# Editing a 94-residue minibinder against the endoribonuclease YbeY

Target, YbeY from Candidatus Magasanikbacteria: MTTEQQLRELQRASDYVLRREGFKKIHAEISFVGPGEIRRLNRQYRKKDAITDVLSFREFDAHIPFPNDAVIGEIVLCRSYIRSQASEFGVAYAQELLRMTIHGTLHLLDYDHETKRDAAIMLPLQEKYIEHFL

Starting minibinder: MEELYRKAKQVAVSLRTDGYLFNAAPKLVGDVIELEYSDKDGRTVIVTLSREQAERLREAADLVLEEGYDEVEFLIEVDGREYIIIVEPLKVWH

The site on YbeY centers on the strand from Val54 to Arg58. On one side lie Tyr45 and Arg46, with Thr52 and Asp53 in a loop. On the other lie the helix residues His103 and His107, with Asp110 just beyond. A second loop, Glu59 to Asn68, is rich in Phe and Pro. YbeY enzymes use three conserved histidines to hold a catalytic metal.

The starting binder met the central strand with its last strand, and the loop with strands 1 to 4. Every structure and every effect below was computed by prediction and judged at the interface, not measured, so whether any of these designs really binds is unknown. In each mutant, the swapped residues are the binder's and the residues they touch are the target's. "The template" is the best design so far.

## A12K/V92D/W93N

Ala12, in strand 1, only grazed Glu59. In the last strand, Val92 lay against Tyr45, Arg46 and Phe57. Its neighbor Trp93 covered Ser56, Arg58, His107 and Leu108, while its backbone paired with that of Ser56.

Predicted binding was sharply reduced, so the template stayed. The new side chains had no reliable placement, which leaves no new contacts to read. Asp puts a charge where Val had offered Phe57 a nonpolar surface, which was probably part of the cost.

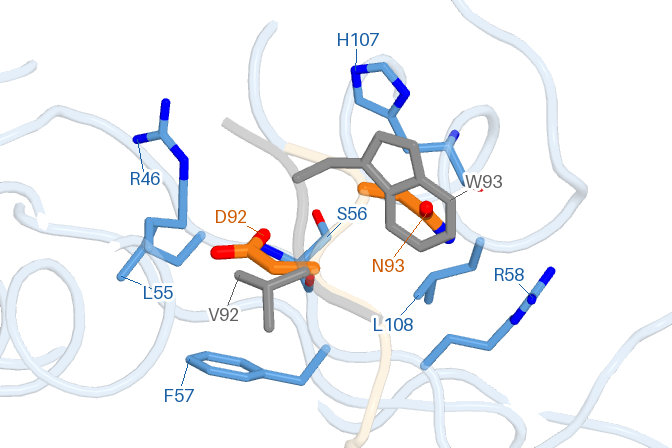
V92D and W93N laid onto the earlier design's pose, near Arg46, Phe57, Arg58 and His107, with old side chains gray, new ones orange and target residues blue. Dashes in these pictures mark polar contacts in a single prediction; the text follows the consensus of the predictions, so the two can differ.

## A12S/V13S/N23M

Ala12 and Val13 both just brushed Glu59. Asn23, in strand 2, did much more: it touched Phe60, Ile64 and Phe66, its side chain hydrogen-bonded to the backbone of Asp61, Ile64 and Pro65, and its own backbone paired with Pro65.

This mutant was disfavored by the calculation, and the template was kept. None of the three new residues could be placed with confidence. Met cannot replace the side-chain hydrogen bonds of Asn, a likely contributor.

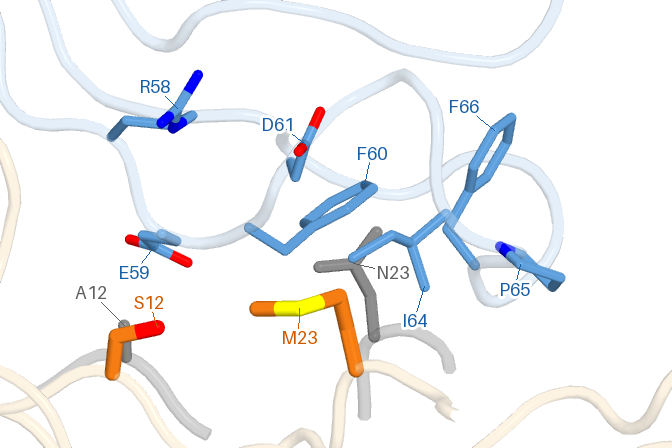
N23M and A12S near Glu59, Phe60, Asp61, Ile64 and Pro65.

## A25F/S38V/H94N

Ala25, in strand 3, sat on Phe60. Ser38, in strand 4, skimmed Pro65, Phe66 and Pro67. His94, near the C-terminus, lay on Arg46 and Thr52, hydrogen-bonded to Thr52 and Asp53, and used its backbone to reach His103 and His107.

Predicted affinity was essentially unchanged, and the template stayed. Phe25 touched Pro67 as well as Phe60, and Val38 settled onto Pro65, Phe66 and Pro67. Asn94 kept the hydrogen bonds and added one to the backbone of Val54. Against that, Phe22 and Glu36 lost their contacts with Pro65 and Pro67, and Asn23 lost its backbone pairing. Gains and losses may simply have offset each other.

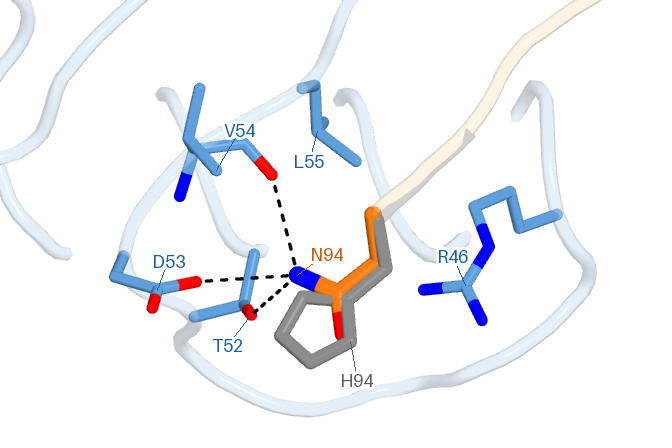
H94N near Arg46, Thr52, Asp53 and Val54.

## N23I/S38M/V92L

Here the swaps hit Asn23 with its hydrogen bonds to the loop, Ser38 at the edge of the Pro65 to Pro67 stretch, and Val92 on Tyr45, Arg46 and Phe57.

Predicted binding fell by a wide margin, and the template was retained. No dependable contacts emerged for the new residues. Ile is nonpolar and cannot make Asn23's side-chain hydrogen bonds, which probably hurt. V92L is a mild change, but its own effect cannot be separated.

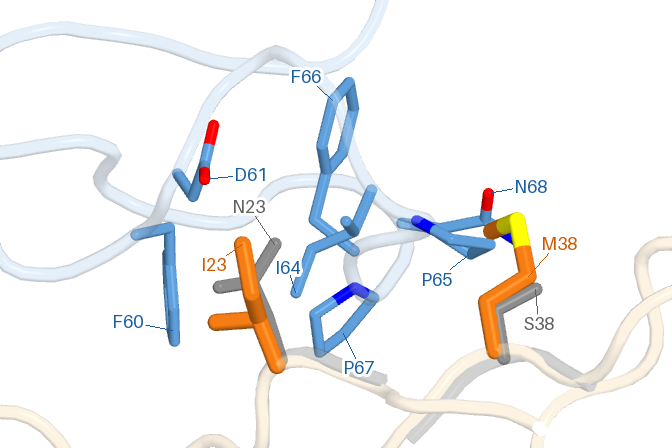
N23I and S38M laid onto the earlier design's pose, near Phe60, Asp61, Ile64, Pro65 and Pro67.

## Q10R/N23D/K91D

Gln10, in helix 1, made only slight contact with Gln44 and Tyr45. Asn23 held the loop as before. Lys91, in the last strand, paired its backbone with Arg58, lay along that residue despite the like charge, and formed a salt bridge with Asp110.

The calculation strongly disfavored this mutant, and the template stood. The new side chains were not placed reliably. K91D sets a negative charge near Asp110 in place of a positive one, and N23D adds another near Asp61, so repulsion is a reasonable suspect.

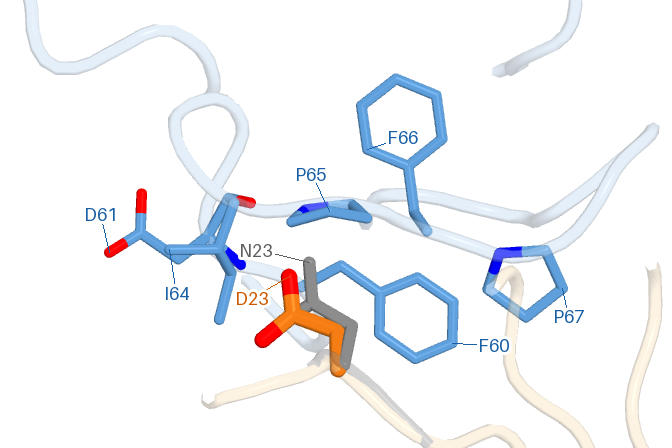
N23D laid onto the earlier design's pose, near Phe60, Asp61, Ile64 and Pro65.

## Q10M/S38Y/V92W

Gln10 and Ser38 were both peripheral, while Val92 was in firm contact with Tyr45, Arg46 and Phe57.

Predicted affinity dropped steeply, and the template did not change. The model gave no trustworthy position for the new residues. Trp is far larger than Val and may not fit the space at position 92.

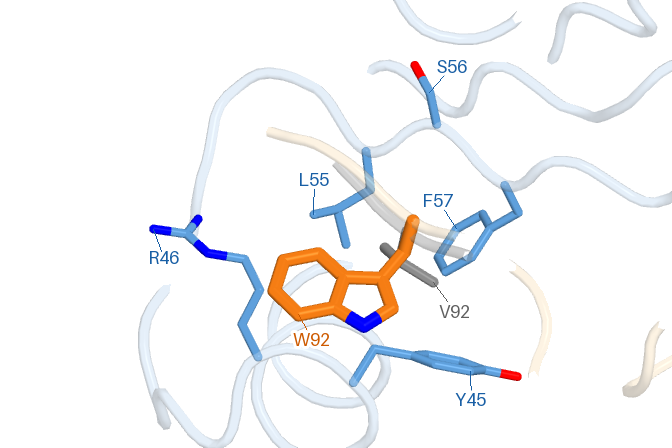
V92W near Tyr45, Arg46, Leu55 and Phe57.

## Q10Y/A25M/S38I

Gln10 grazed Gln44 and Tyr45, Ala25 sat on Phe60, and Ser38 skimmed Pro65, Phe66 and Pro67.

Predicted binding was reduced, and the template was kept. Tyr10 still only brushed Tyr45. Met25 touched Phe60 and Pro67, and Ile38 touched Phe66 and Pro67. Elsewhere, Lys9 lost its salt bridge with Glu59, which may have outweighed the added nonpolar contact.

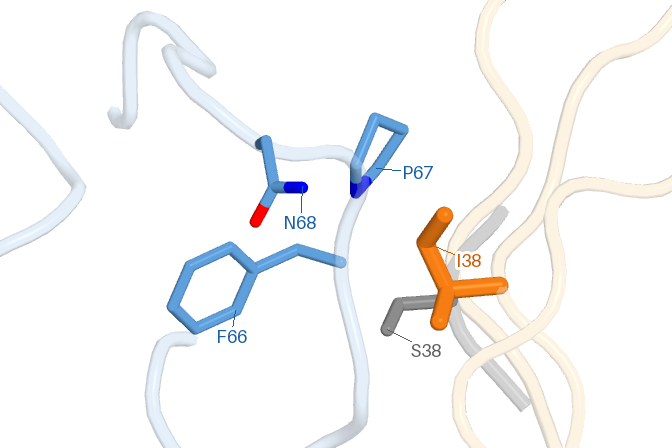
S38I near Phe66, Pro67 and Asn68.

## A12S/F22L/L65P

Ala12 grazed Glu59, and Phe22, in strand 2, lay on the target's Pro65. The binder's own Leu65, in helix 2, had no steady contact with the target.

Predicted binding was about the same, and the template stayed. Ser12 hydrogen-bonded to the backbone of Glu59, Leu22 remained on Pro65, and the binder's new proline touched nothing. Leu90 lost its contact with Glu59. Leu is nonpolar like Phe, which may be why position 22 tolerated the swap.

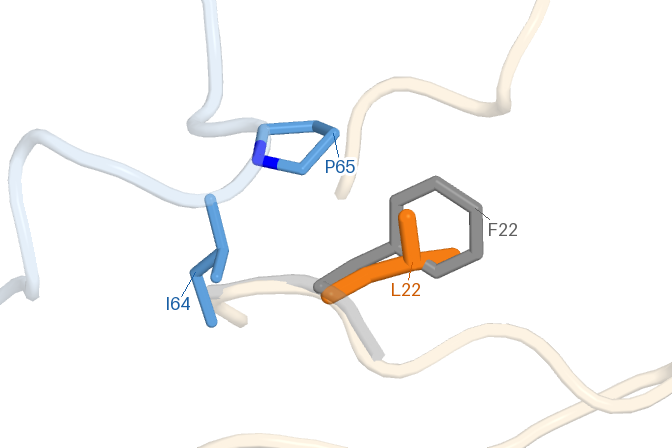
F22L near Ile64 and Pro65.

## F22W/A24H/K91L

Phe22 covered Pro65, Ala24 lightly touched Phe60 from a loop, and Lys91 bridged to Asp110 while pairing with Arg58 through its backbone.

Predicted affinity was much lower, and the template held. The new side chains could not be located with confidence. Leu has no charge to offer Asp110, so losing that salt bridge is one likely cost among three swaps.

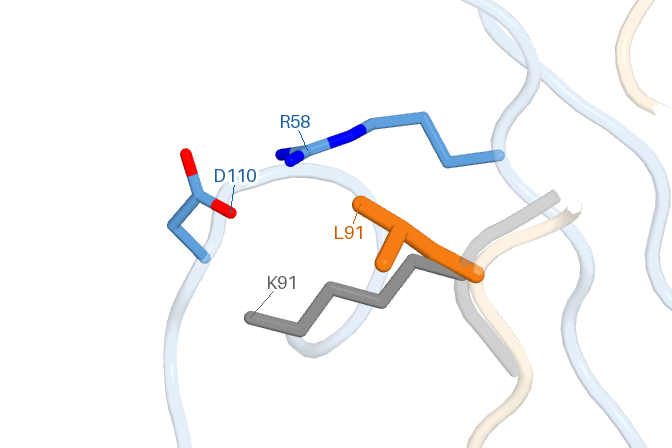
K91L near Arg58 and Asp110.

## L21I/S38H

Leu21, in strand 2, rested on Ile64, and Ser38 skimmed Pro65, Phe66 and Pro67.

The calculation disfavored the pair, leaving the template in place. Neither new residue had a reliable position. Ile and Leu match in size and polarity, so simple chemistry does not explain this result well.

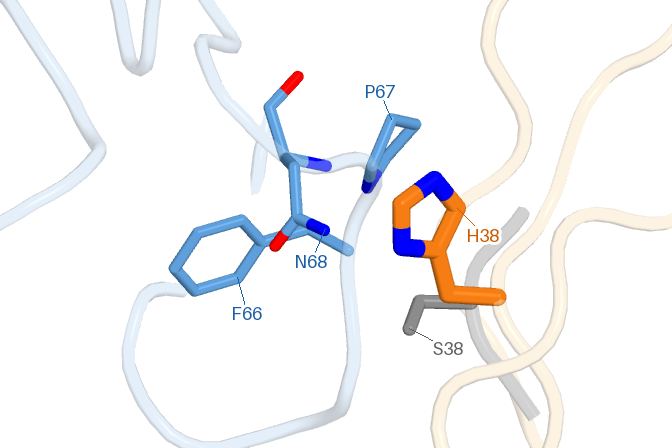
S38H near Phe66, Pro67 and Asn68.

## N23K/A24V

Both swaps fell where strand 2 meets the loop: Asn23 with its network to Asp61, Ile64 and Pro65, and Ala24 just touching Phe60.

Predicted binding was greatly reduced, and the template remained. No confident contacts were seen. Lys is longer than Asn and charged, so it probably cannot take Asn's place in that network.

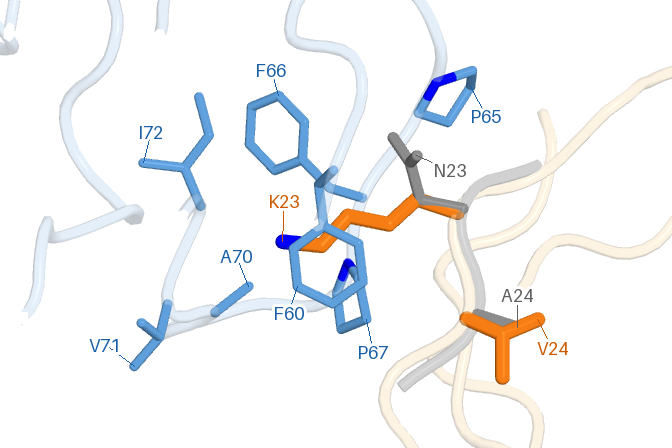
N23K and A24V laid onto the earlier design's pose, near Phe60, Pro65, Phe66 and Pro67.

## L21V/N23F/W93Y

Leu21 sat on Ile64, Asn23 held the loop backbone, and Trp93 covered Ser56, Arg58, His107 and Leu108.

Predicted affinity fell heavily, so the template was unchanged. The new residues had no settled placement. Phe cannot form Asn23's side-chain hydrogen bonds, a plausible cause, but W93Y cannot be judged from this combination.

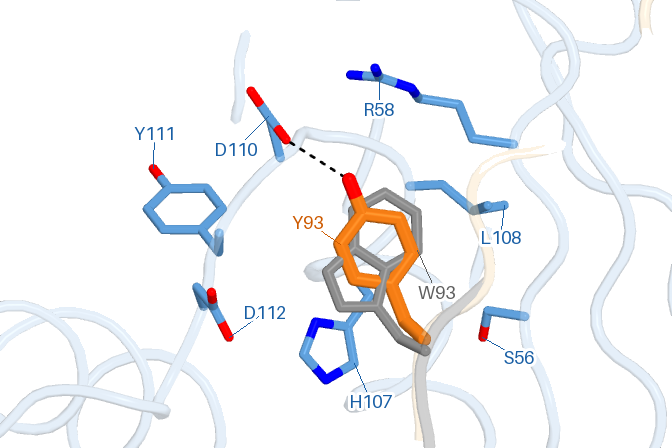
W93Y near Ser56, Arg58, His107, Leu108 and Asp110.

## S14Q/L90M/H94Q

Ser14, in strand 1, had no steady target contact. Leu90, just before the last strand, lay on Phe57 and Glu59. His94 touched Arg46 and Thr52, and hydrogen-bonded to Thr52 and Asp53.

Predicted binding was improved, and this mutant became the new template. Gln14 now reached Ile64, while Met90 kept only Glu59. Gln94 kept the Thr52 hydrogen bond and the backbone bonds to His103 and His107, but not those to Asp53. The longer side chain at 14 may have helped, though the three swaps were not separated.

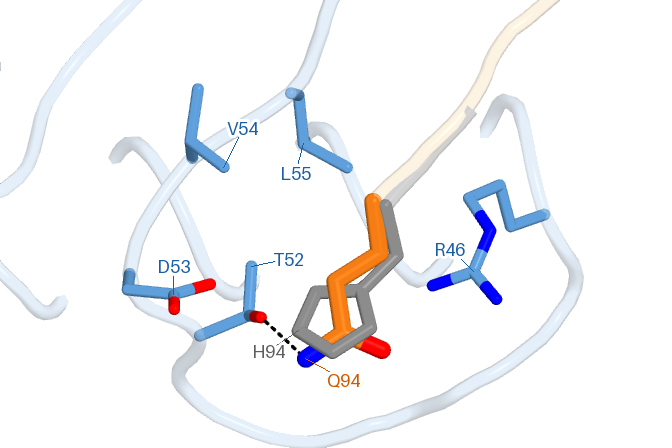
H94Q near Arg46, Thr52, Asp53 and Val54.

## N23F/Q94H

Asn23 still anchored the loop, and Gln94 hydrogen-bonded to Thr52. Q94H restored the starting residue.

Predicted binding was far weaker, and the template stayed. Neither side chain was placed reliably. The loss of Asn23's hydrogen bonds is again the likelier culprit, since His94 had been present in the starting design.

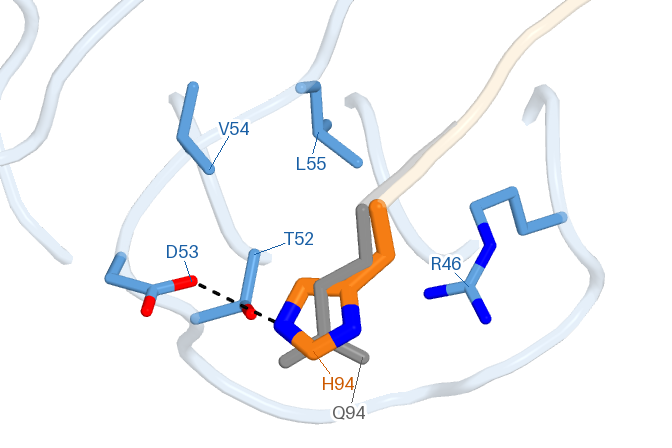
Q94H near Arg46, Thr52, Asp53 and Val54.

## Q14A/E36M/Q94R

Gln14 lay on Ile64, Glu36 in strand 4 glanced off Pro67, and Gln94 bonded to Thr52.

Predicted affinity fell, and the template was retained. Ala14 lost its target contact, and Met36 only grazed Pro67 and Asn68. Arg94 kept the Thr52 bond and gained a salt bridge with Asp53. That new charge pair did not rescue the mutant, and the shorter side chain at 14 may be part of the reason.

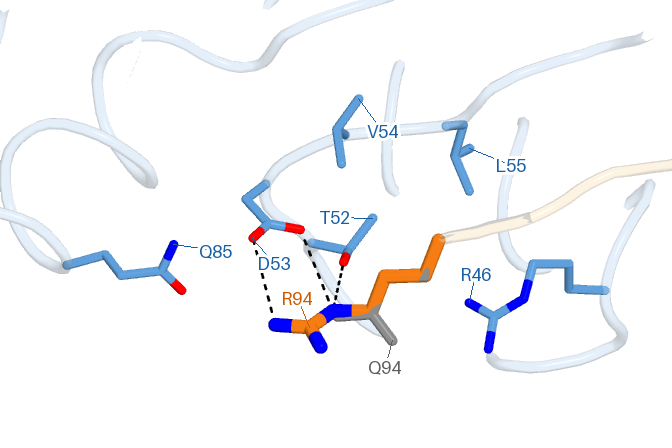
Q94R near Arg46, Thr52, Asp53 and Val54.

## Q14N/F22Y/N23D

Gln14 covered Ile64, Phe22 covered Pro65, and Asn23 bonded to the loop backbone.

This mutant was strongly disfavored by the calculation, and the template held. The new contacts could not be resolved. Asp at 23 again brings negative charge close to Asp61, a probable penalty.

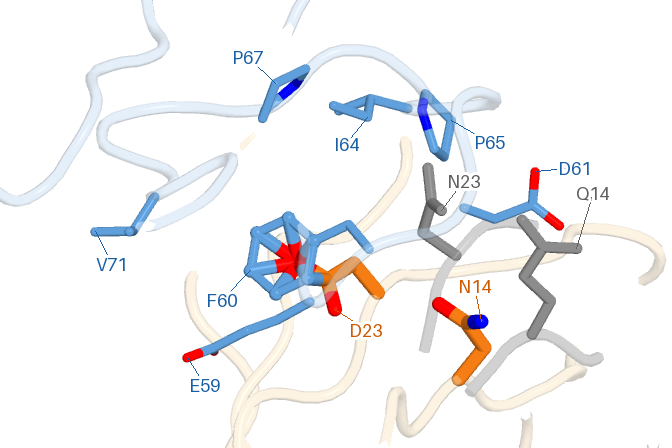
N23D and Q14N near Glu59, Phe60, Asp61, Ile64 and Pro65.

## N23K/E36L/Y37V

Asn23 was the main contact here. Glu36 and Tyr37, neighbors in strand 4, barely reached Pro67.

Predicted binding dropped severely, and the template was kept. Nothing reliable could be read from the new side chains. With two peripheral partners, N23K is the likelier source of the loss, though this was not isolated.

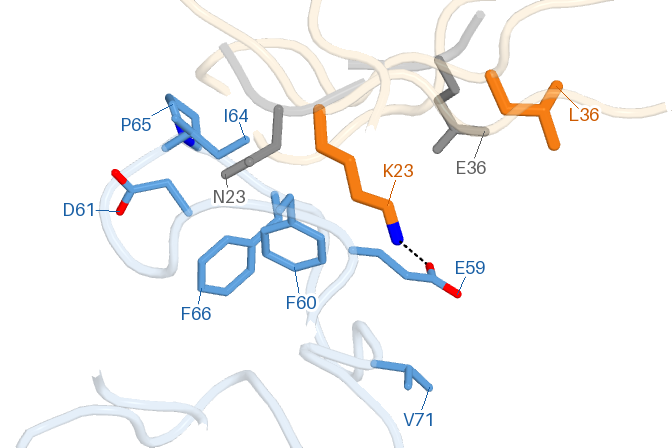
N23K and E36L near Glu59, Phe60, Asp61, Ile64 and Pro65.

## S38A/E88K/W93Y

Ser38 skimmed the loop from Pro65 to Asn68, and Glu88, in strand 7, had no steady target contact. Trp93 covered Ser56, Arg58, His107 and Leu108.

Predicted affinity rose, and this mutant became the template. Ala38 sat on Pro67, and Lys88 touched nothing. Tyr93 kept the backbone pairing with Ser56, lay on Arg58 and His107, and hydrogen-bonded to Arg58 and Asp110. Gly42 gained a backbone hydrogen bond to Asn68, and Met90 regained Phe57, while Asn23 lost Phe66. Tyr's polar group may have helped beside these charged residues. When W93Y failed earlier, it had come with N23F.

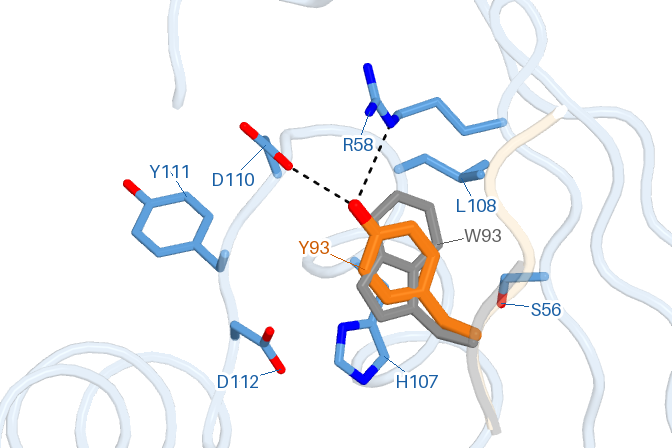
W93Y near Ser56, Arg58, His107, Leu108 and Asp110.

## A12E/Y93V

Ala12 grazed Glu59. Tyr93 paired with Ser56, lay on Arg58 and His107, and hydrogen-bonded to Arg58 and Asp110.

Predicted binding was improved again, and this mutant replaced the template. Glu12 lay on Phe60, although its charge sat close to the like charge of Asp61. Val93 kept the backbone pairing and His107, but lost both hydrogen bonds. Gln94 gained one to Asp53. These contacts do not clearly explain the gain.

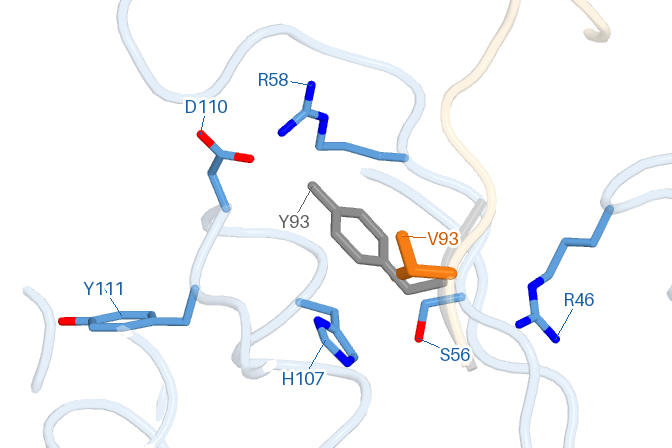
Y93V near Ser56, Arg58, His107 and Asp110.

## The final design

The last mutant was the best overall, with predicted binding far better than the start. It carries A12E/S14Q/S38A/E88K/L90M/W93V/H94Q.

Final design: MEELYRKAKQVEVQLRTDGYLFNAAPKLVGDVIELEYADKDGRTVIVTLSREQAERLREAADLVLEEGYDEVEFLIEVDGREYIIIVKPMKVVQ

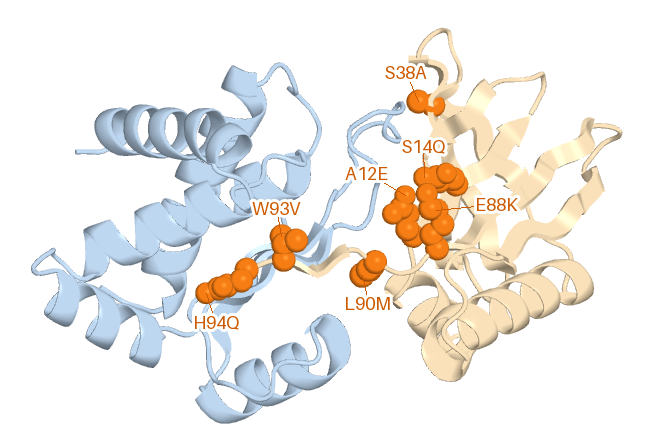
The whole final complex, with the target pale blue, the binder pale orange and the side chains that differ from the start shown as orange spheres.

## What this target wants from a binder

The predictions most consistently favor Asn at position 23. Met, Ile, Asp, Lys and Phe all appeared there in mutants that lost, always alongside other swaps. The loop from Asp61 to Pro65 seems to want a compact, uncharged polar side chain that can hydrogen-bond to its backbone.

The last strand carries the other half of the interface. Lys91 suits Asp110, and neither Asp nor Leu held up in its place. Val92 suits the surface of Tyr45, Arg46 and Phe57, where Asp, Leu and Trp all came with large predicted losses. Position 93 is more flexible: Tyr and then Val appeared in improved mutants, while Asn appeared in a poor one. The backbone pairing with Ser56 persisted in both improved versions.

Around the loop, nonpolar residues at 21 and 22 fit Ile64 and Pro65. Leu was tolerated at 22, while Trp and Tyr came with losses. A long, uncharged Gln at 14 is favored for reaching Ile64, over Ala or Asn. At 38, beside Pro67, small Ala is the tentative choice. Val was neutral, and Met, Tyr, Ile and His all sat in losing mutants. Glu at 12 came with a gain that its contacts do not explain.

At 94, polar residues that hydrogen-bond to Thr52 are favored, with Gln in the best design. Arg did not help there, even with a salt bridge to Asp53.

The main things to avoid are negative charge near Asp61 or Asp110, and the loss of Asn23's hydrogen bonds. Because every mutant combined swaps, these are patterns in the predictions, not proven single effects.